Editing a minibinder against a HEPN domain protein

The starting design is a 91-residue minibinder, modelled against a HEPN domain-containing protein from Planctomycetota. It lays a long loop and its second and third helices across a mostly helical site. Every structure and effect described here is computed by prediction, and none is measured.

Target sequence: MPRSREARLYYQAAKQRFLDAELLLKYERTTGAVYLAGYTAECFLKALILASVAGRLRGDLLGEFRGVRGHSIEWLGAIYRRHVTTAIPREVTRHLVHLAEWSTDLRYETGTMRSRDADGFIRSVIAVAAWADGRM

Starting binder: MKEDLSPEEREVVRELAREAKRKVVAYLREELRKRGLPFEPAPPDDDNPWAFAGPYSRLLIDHPELLPKHYAFIDEFVRRVEERLAELRRR

Predicted structure:
């Protein structure tokens, strides 16, 4: 569990969104499951970044995280690379590339994602989450 | 939550994002041309300046050697945004 209060809140939100996504997946609500699992990855990245940077940077990053850019996995990855010296493992980077497909526009999607595709996306979320959690 | 950028700041970000996205598209187009592969760029998306590779994720997974320069364009965009916003806020 990270020490920063704001990092702890994102960490807890990530875990809760993942439990929600698992429930939806159990009932074959695949598009909804992937939508919520995307927030799991977003929130774990936010928590890890806040846990990894100096306290003087956290206030500015929190403001940016609350804006539209905070929903971009790509932007979060770039912020990590800019401010955190520990490299993202190659295996995790492959999963982050996969997750770059995720967008909050998914909340408007009317189709049902195939279970195979939803499972693949959620496996990438799990890989990123495990890496981020292990660092906190 | 409300965006913390002024209208002037938002326009600067949009312009920098357009430039970075053009660089990404030009890079991917040329690299796929060299490989004899088709490339279909995604429609422009001025509404989300913080999203770049989502439409190209499959391509980048299949060609991981393209990632370093692809990320360099994104990282340059982020750096330039931070520099330009700091300049605007000093005035």
């Amino acid at each position: 569990m990270p020490r920063s209060r704001e990092a702890r809140l994102y960490y807890q939100a990530a875990k809760q969104r993942f439990l929600d996504a698992e429930l939806l997946l159990k009932y074959e609500r695949t598009t909804g499951a992937v939508y919520l699992a995307g927030y799991t990855a977003e929130c774990f990245l936010k928590a890890l970044i806040l846990a990894s940077v100096a306290g003087r940077l956290r206030g500015d990053l929190l403001g940016e995280f609350r804006g539209v850019r905070g929903h971009s996995i790509e932007w979060l990855g770039a912020i990590y690379r800019r401010h955190v010296t520990t490299a993202i493992p190659r295996e995790v980077t492959r999963h982050l590339v996969h997750l770059a497909e995720w967008s909050t526009d998914l909340r408007y999607e009317t189709g049902t994602m195939r279970s195979r595709d939803a499972d693949g996306f959620i496996r990438s979320v799990i890989a990123v989450a495990a890496w981020a959690d292990g660092r906190m | 939550m409300k965006e913390d950028l002024s209208p002037e700041e938002r326009e600067v970000v949009r312009e920098l994002a357009r430039e970075a996205k053009r660089k990404v598209v030009a890079y991917l187009r040329e690299e796929l041309r060299k490989r004899g592969l088709p490339f279909e760029p995604a429609p422009p998306d001025d509404d989300n300046p913080w999203a770049f590779a989502g439409p190209y994720s499959r391509l980048l997974i299949d060609h991981p050697e393209l990632l370093p320069k692809h990320y360099a364009f994104i990282d340059e965009f982020v750096r330039r945004v931070e520099e330009r916003l700091a300049e605007l806020r000093r005035r």

In the binder's loop, Trp50 lies against target Val68, Arg69 and Trp75, while the backbone at positions 50, 52 and 53 hydrogen-bonds to target Ser72 and Glu74. Binder Ser57, Ile61 and Leu67 gather around target Val97. Salt bridges join binder Asp4, Asp75 and Glu82 to target Arg69, Arg81 and Arg82, respectively. Each step edits the parent sequence, meaning the best design so far, and is judged against it.

Step 1 changes isoleucine 61 to glutamate and tyrosine 71 to phenylalanine. The isoleucine rests on target Val97 and His98, the tyrosine on target Arg81 and Thr93. In simulations of the complex, this variant binds far less favorably than the parent sequence. No reliable pose emerges. A carboxylate is probably a poor neighbor for valine, though the missing hydroxyl may also matter.

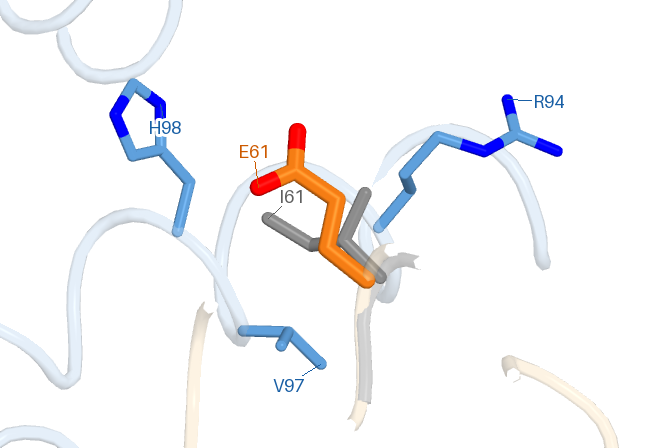
Isoleucine 61 to glutamate on the parent pose near target Arg94, Val97 and His98, with the old side chain gray, the new one orange and target residues blue. The close-ups each come from a single predicted structure, whose polar contacts are dashed; the discussion ignores those that don't recur across predictions.

Step 2 takes alanine 51 to phenylalanine and aspartate 75 to serine. The alanine grazes target Ser72 and Glu74, and the aspartate pairs with target Arg81. Here, predicted binding gets much worse, and the binder has no settled placement. Serine cannot supply the salt bridge, and a large ring could crowd the hydrogen-bonded loop.

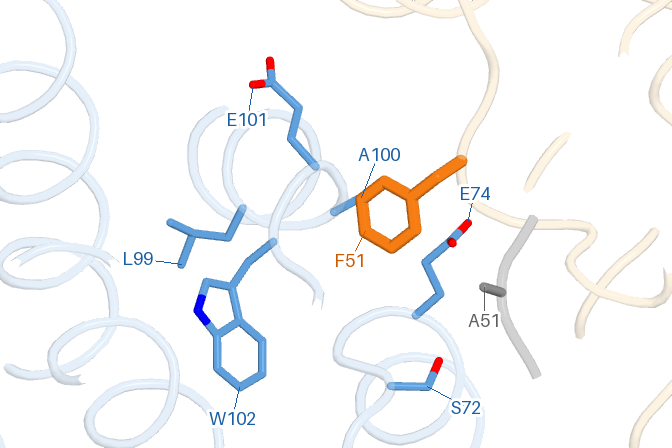
Alanine 51 to phenylalanine on the parent pose, with target Ser72, Glu74 and Trp102.

Step 3 changes methionine 1, which brushes target Arg66, to leucine, and aspartate 75, the partner of target Arg81, to asparagine. It seems from the modelling that this variant binds much less strongly than the parent sequence. Its position is again uncertain. Asparagine keeps the shape of aspartate without the charge, so the two substitutions at 75 suggest that the charge matters, although neither is tested alone.

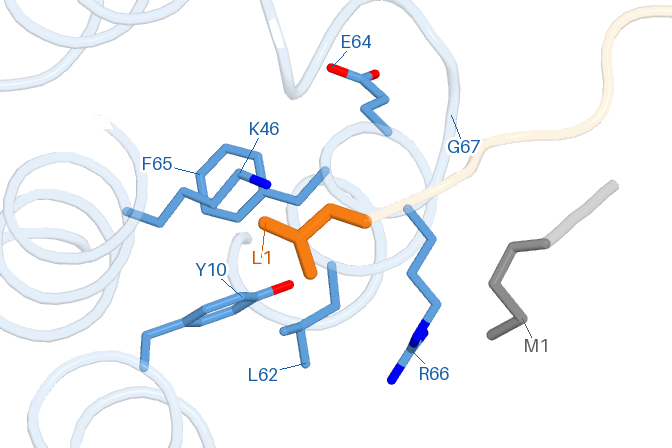
Methionine 1 to leucine on the parent pose, near target Phe65, Arg66 and Gly67.

Step 4 makes tryptophan 50 to histidine and histidine 70 to asparagine. The tryptophan covers target Val68, Arg69 and Trp75, while the original histidine only skims target Glu74. This variant is predicted to be a far weaker binder. It adopts a different pose, with binder His50 lightly touching target Ser103, Thr104, Leu106 and Glu109, and binder Asn70 making no lasting contact. The smaller, more polar ring may be unable to hold the original patch.

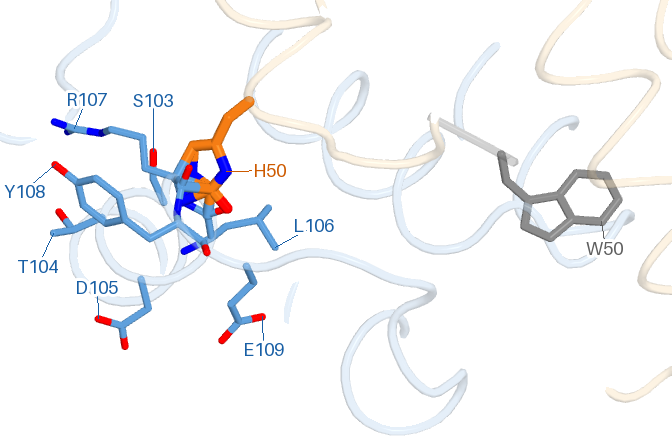
Tryptophan 50 to histidine, with the old binder laid onto the new pose beside target Ser103 through Glu109.

Step 5 changes arginine 79 to lysine and glutamate 82 to arginine. Both lie against target Arg82, and the glutamate forms a salt bridge with it, despite sitting near target Glu64. The thing to know about this pair is that it greatly weakens the predicted interaction. No dependable pose remains. Replacing an attraction with two facing arginines is the likelier cause, since the lysine conserves its position's charge.

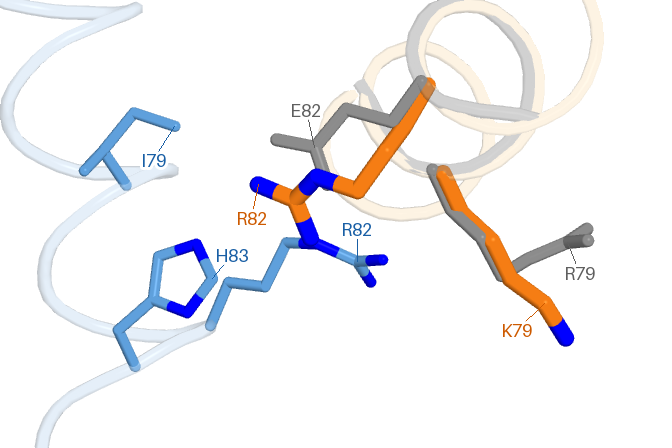
Glutamate 82 to arginine and arginine 79 to lysine on the parent pose, with target Ile79, Arg82 and His83.

Step 6 combines isoleucine 61 to leucine, at target Val97 and His98, with tyrosine 71 to phenylalanine, at target Arg81 and Thr93. The simulated variant binds far less favorably than the parent sequence and cannot be placed with confidence. Leucine is still hydrophobic, so the charge introduced in step 1 may not be the whole story. Either position 61 needs isoleucine's shape, or the shared phenylalanine is unwelcome, or both.

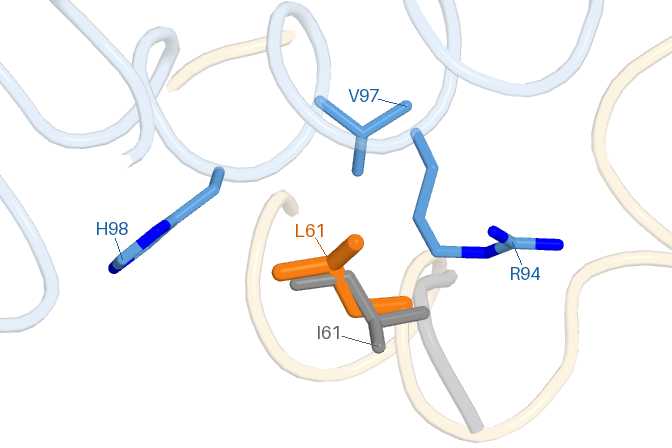
Isoleucine 61 to leucine on the parent pose, with target Arg94, Val97 and His98.

Step 7 takes glutamate 3, which has no regular target contact, to glutamine, and leucine 67, which sits on target Val97, to phenylalanine. With these edits, computed binding gets much worse. The model finds no convincing arrangement, perhaps because a rigid ring fits badly among the side chains surrounding that valine.

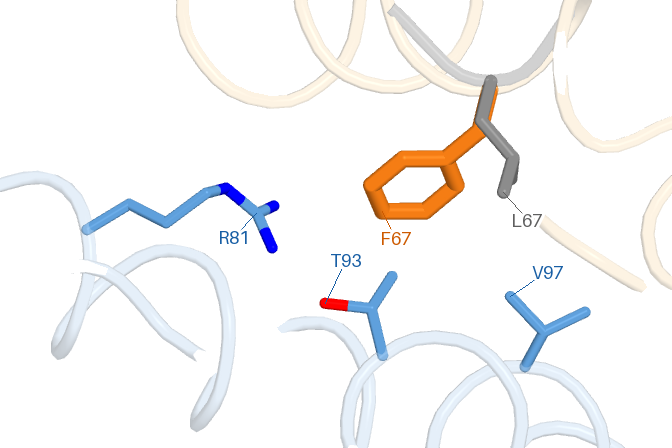
Leucine 67 to phenylalanine on the parent pose, with target Arg81, Thr93 and Val97.

Step 8 changes methionine 1 to phenylalanine and tyrosine 71 to isoleucine. The methionine just reaches target Arg66, and the tyrosine spans target Arg81 and Thr93. This variant seems, in the prediction, to bind about as strongly as the parent sequence. Binder Phe1 now rests on target His71. Binder Ile71 keeps target Arg81 but loses Thr93, and binder Ile61 slips off target Val97. Gains and losses may cancel, and tyrosine is evidently replaceable in this combination. The edits are not kept.

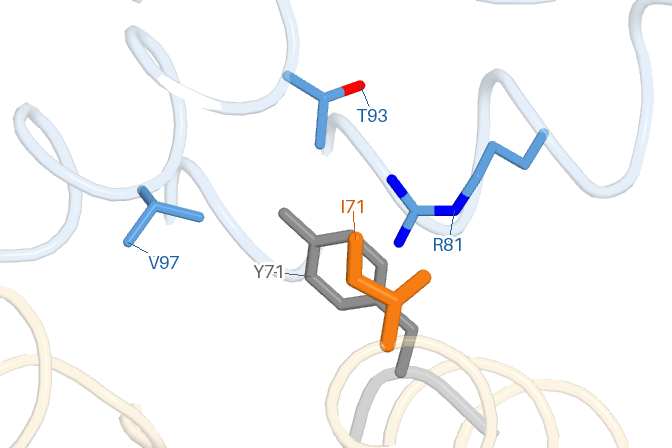
Tyrosine 71 to isoleucine, with target Arg81, Thr93 and Val97.

Step 9 makes leucine 5 to arginine and tyrosine 71 to arginine. The leucine grazes target Arg69, and the tyrosine lies on target Arg81 and Thr93. The variant is modelled as a much weaker binder, with no trustworthy pose. Each edit puts a positive charge beside a target arginine, so repulsion is a reasonable guess at either site.

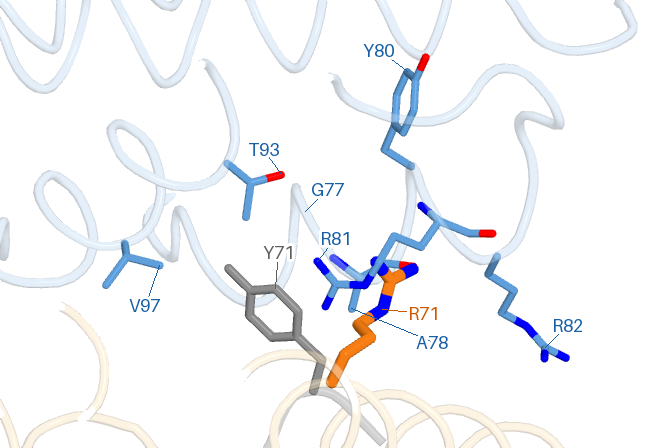
Tyrosine 71 to arginine on the parent pose, with target Arg81, Arg82, Thr93 and Val97.

Step 10 changes glutamate 3 to aspartate and tryptophan 50 to tyrosine. The glutamate has no consistent partner, while the tryptophan sits on target Val68, Arg69 and Trp75. Together, these edits strengthen the predicted interaction, and the variant becomes the parent sequence. Binder Tyr50 keeps all three contacts and the backbone hydrogen bond to target Ser72, and binder Asp3 brushes target Gly67 and Val68. Tyrosine plausibly offers enough flat surface for this patch, but such similar contacts do not reveal which edit helps.

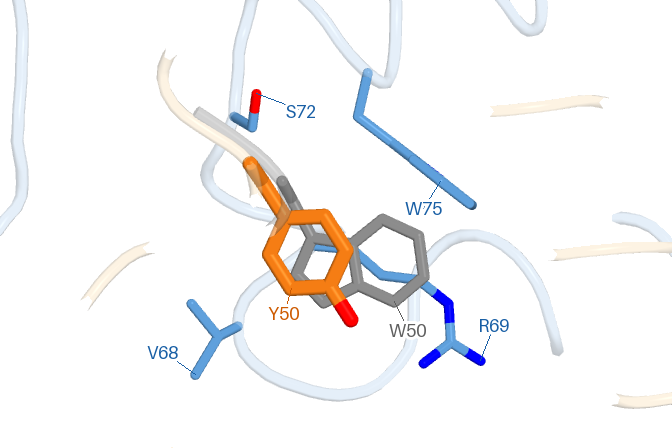
Tryptophan 50 to tyrosine, with target Val68, Arg69, Ser72 and Trp75.

Step 11 takes glycine 54 to valine and tyrosine 71 to glutamine. The glycine lightly touches target Glu74, Ala100 and Glu101, and the tyrosine leans on target Arg81 and Thr93. In simulation, the variant binds far less favorably than the new parent sequence, and its pose is unresolved. Valine may demand room or backbone geometry that the loop lacks, while glutamine offers less nonpolar surface than tyrosine or isoleucine.

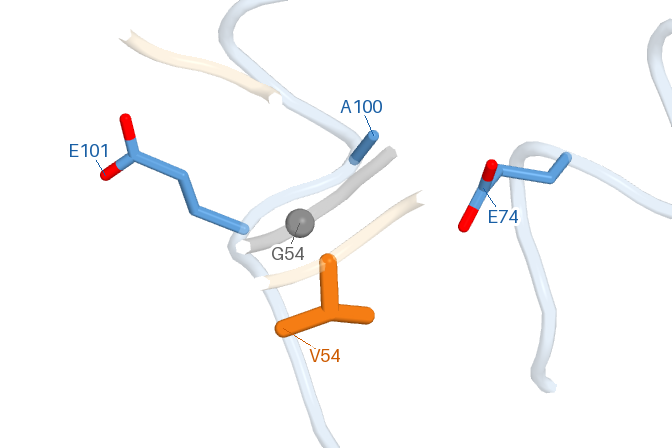
Glycine 54 to valine on the parent pose, with target Glu74, Ala100 and Glu101.

Step 12 pairs serine 57 to tyrosine with leucine 67 to phenylalanine. Both original residues contact target Val97, and the serine also lies against target Glu101 and hydrogen-bonds to it. Predicted binding gets much worse. The binder shifts, leaving its Tyr57 grazing target Tyr35 and its Phe67 grazing target Tyr39. Binder Asp4 leaves target Arg66, and binder Tyr50 loses target Val68 and the bond to Ser72. Two added rings probably overfill the space around target Val97.

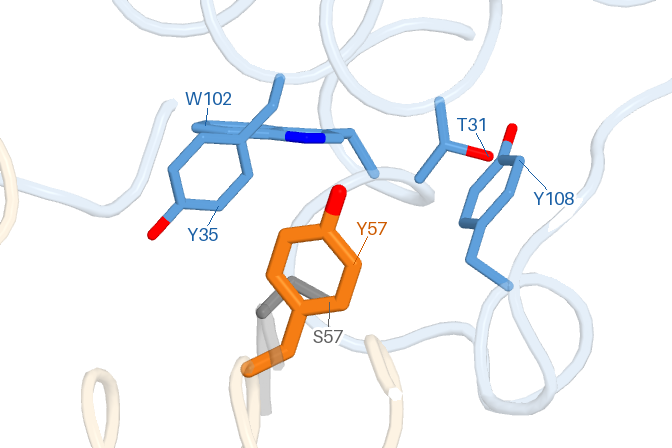
Serine 57 to tyrosine, with the old binder laid onto the new pose near target Thr31, Tyr35, Trp102 and Tyr108.

Step 13 changes tyrosine 50, on target Val68, Arg69 and Trp75, to leucine, and arginine 79, pressed against the like-charged target Arg82, to phenylalanine. The calculation suggests that this variant binds much less strongly than the parent sequence. No clear pose results. Any relief from removing the positive charge is apparently outweighed, possibly because leucine has no flat face to offer the target's arginine and tryptophan.

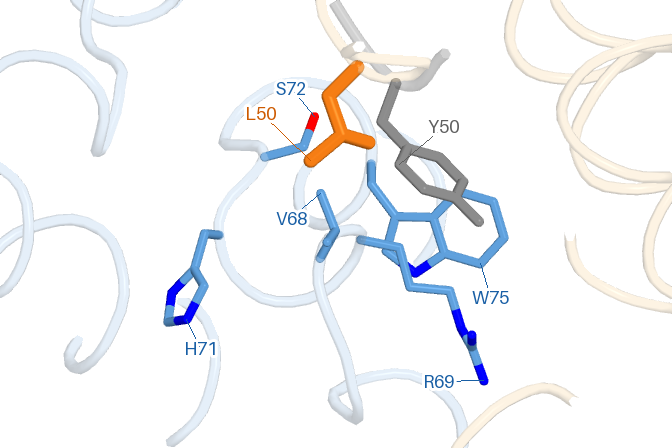
Tyrosine 50 to leucine on the parent pose, with target Val68, Arg69, Ser72 and Trp75.

Step 14 makes tyrosine 50 to methionine and alanine 51 to valine. The tyrosine covers the patch of target Val68, Arg69 and Trp75, and the alanine skims target Glu74. This variant is expected to be a far weaker binder, and it lacks a well-defined placement. Flexible methionine may be a poor substitute for a ring, and branched valine could disturb the neighboring backbone hydrogen bonds.

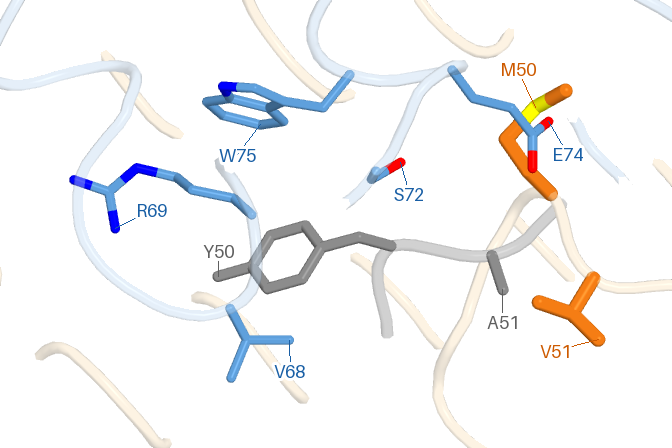
Tyrosine 50 to methionine and alanine 51 to valine on the parent pose, with target Val68, Arg69, Glu74 and Trp75.

Step 15 takes phenylalanine 52 to aspartate and serine 57 to alanine. The phenylalanine bonds to target Glu74 through its backbone, and the serine contacts target Val97 and hydrogen-bonds to Glu101. The pair sharply weakens the modelled interaction, leaving the pose in doubt. Aspartate would bring negative charge near target Glu74, and alanine has no hydroxyl for target Glu101. Either could be responsible.

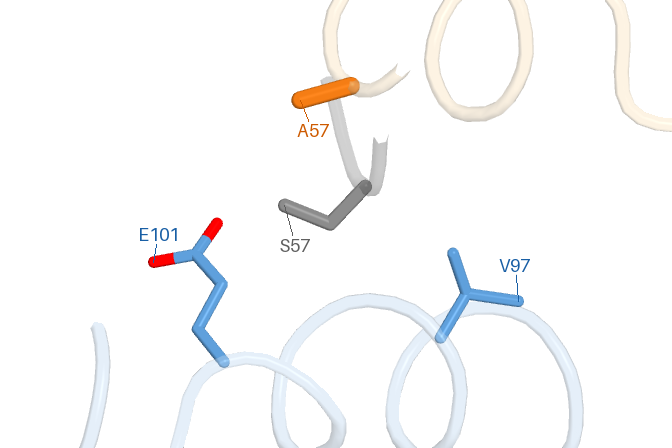
Serine 57 to alanine on the parent pose, with target Val97 and Glu101.

Step 16 changes tyrosine 50, on target Val68, Arg69 and Trp75, to phenylalanine, and serine 57, at target Val97 and Glu101, to threonine. Simulations have this variant binding far less favorably than the parent sequence. No credible pose appears, although only a hydroxyl is removed and a methyl added. Position 50 may want a large ring bearing a polar group, as tyrosine and tryptophan do, or position 57 may have no room to spare.

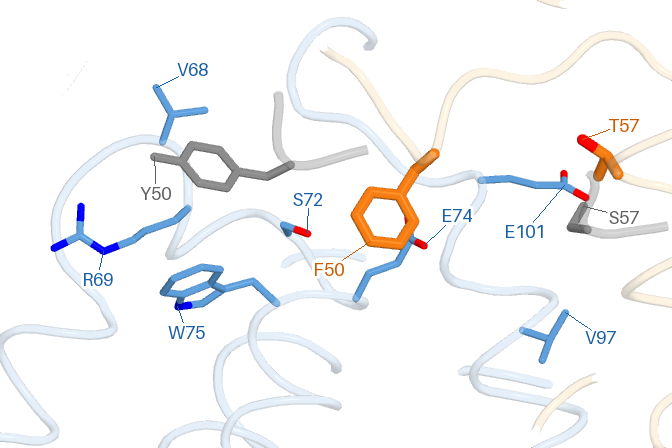
Tyrosine 50 to phenylalanine and serine 57 to threonine on the parent pose, with target Val68, Arg69, Trp75, Val97 and Glu101.

Step 17 makes lysine 2 to glutamate and proline 44 to isoleucine. The lysine brushes target Gly67, and the proline makes no lasting target contact. With this pair, predicted binding gets better, and the variant becomes the parent sequence. Neither new residue holds a contact with the target, so contacts do not explain the gain. A more acidic terminus might suit target Arg66 and Arg69, or losing proline might let the loop settle differently.

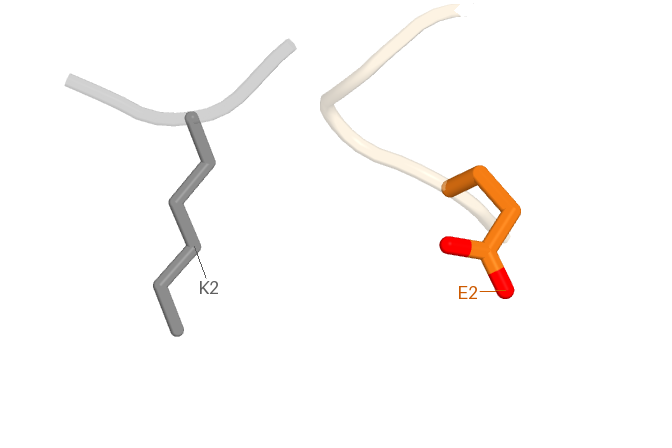
Lysine 2 to glutamate, with the old binder laid onto the new pose and no target residue close enough to draw.

Step 18 changes arginine 22 to glutamate and arginine 35 to lysine, both in the binder's first helix and without regular target contacts. The modelled variant seems to bind much less strongly than the parent sequence and has no secure pose. Interface contacts offer no explanation, though the charge reversal might unsettle the binder's own fold.

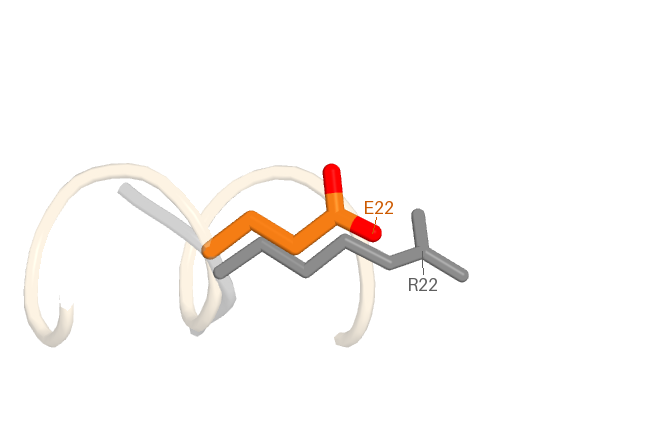
Arginine 22 to glutamate on the parent pose, with no target residue close enough to draw.

Step 19 takes leucine 67 to lysine and glutamate 82 to tyrosine. The leucine rests on target Val97, while the glutamate lies against target Glu64 and forms a salt bridge with target Arg82. This variant is computed to be a far weaker binder, and its placement is unreliable. The likely costs are a charge against the valine and the loss of the salt bridge.

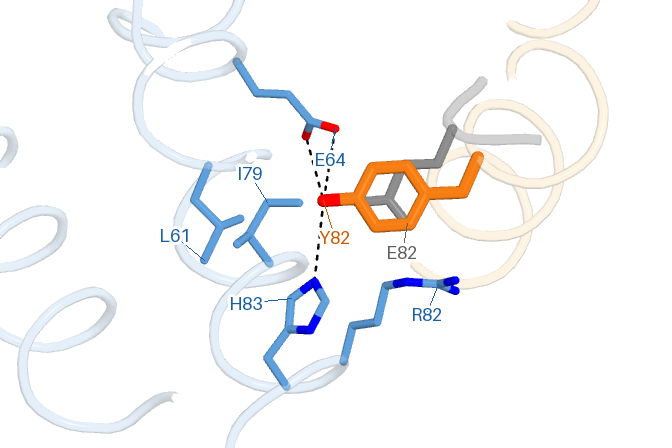
Glutamate 82 to tyrosine, with target Glu64, Ile79, Arg82 and His83.

The best design overall comes from step 17 and carries lysine 2 to glutamate, glutamate 3 to aspartate, proline 44 to isoleucine and tryptophan 50 to tyrosine. It is predicted to bind far better than the starting design, with a confidently modelled interface.

Final binder: MEDDLSPEEREVVRELAREAKRKVVAYLREELRKRGLPFEPAPIDDDNPYAFAGPYSRLLIDHPELLPKHYAFIDEFVRRVEERLAELRRR

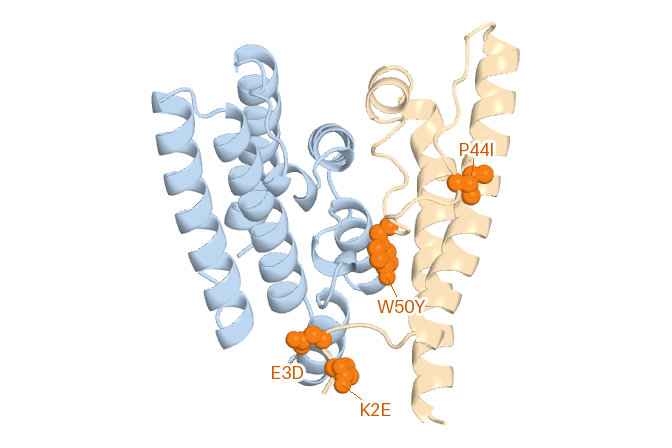
The final complex, with the target pale blue, the binder pale orange and side chains that differ from the start as orange spheres.

Because the edits all come in pairs, what this target wants at any one position remains an inference. The predictions favor tyrosine at binder position 50, with tryptophan also workable, against target Val68, Arg69 and Trp75. The loop around it should keep its backbone hydrogen bonds to target Ser72 and Glu74, and its small Ala51 and Gly54. Around target Val97, they favor the binder's small, hydrogen-bonding Ser57 and aliphatic Ile61 and Leu67. Binder position 71 takes tyrosine, or possibly isoleucine, against target Arg81. Acids at binder positions 75 and 82 pair with target Arg81 and Arg82, while binder Phe77, Val78 and Val81, never edited, give target Trp75 nonpolar cover.

The predictions argue against removing those two acids, adding positive charge beside the target's arginines, putting charge or bulk around target Val97, and using a nonaromatic residue at binder position 50. Even conservative swaps at these contacts deserve caution.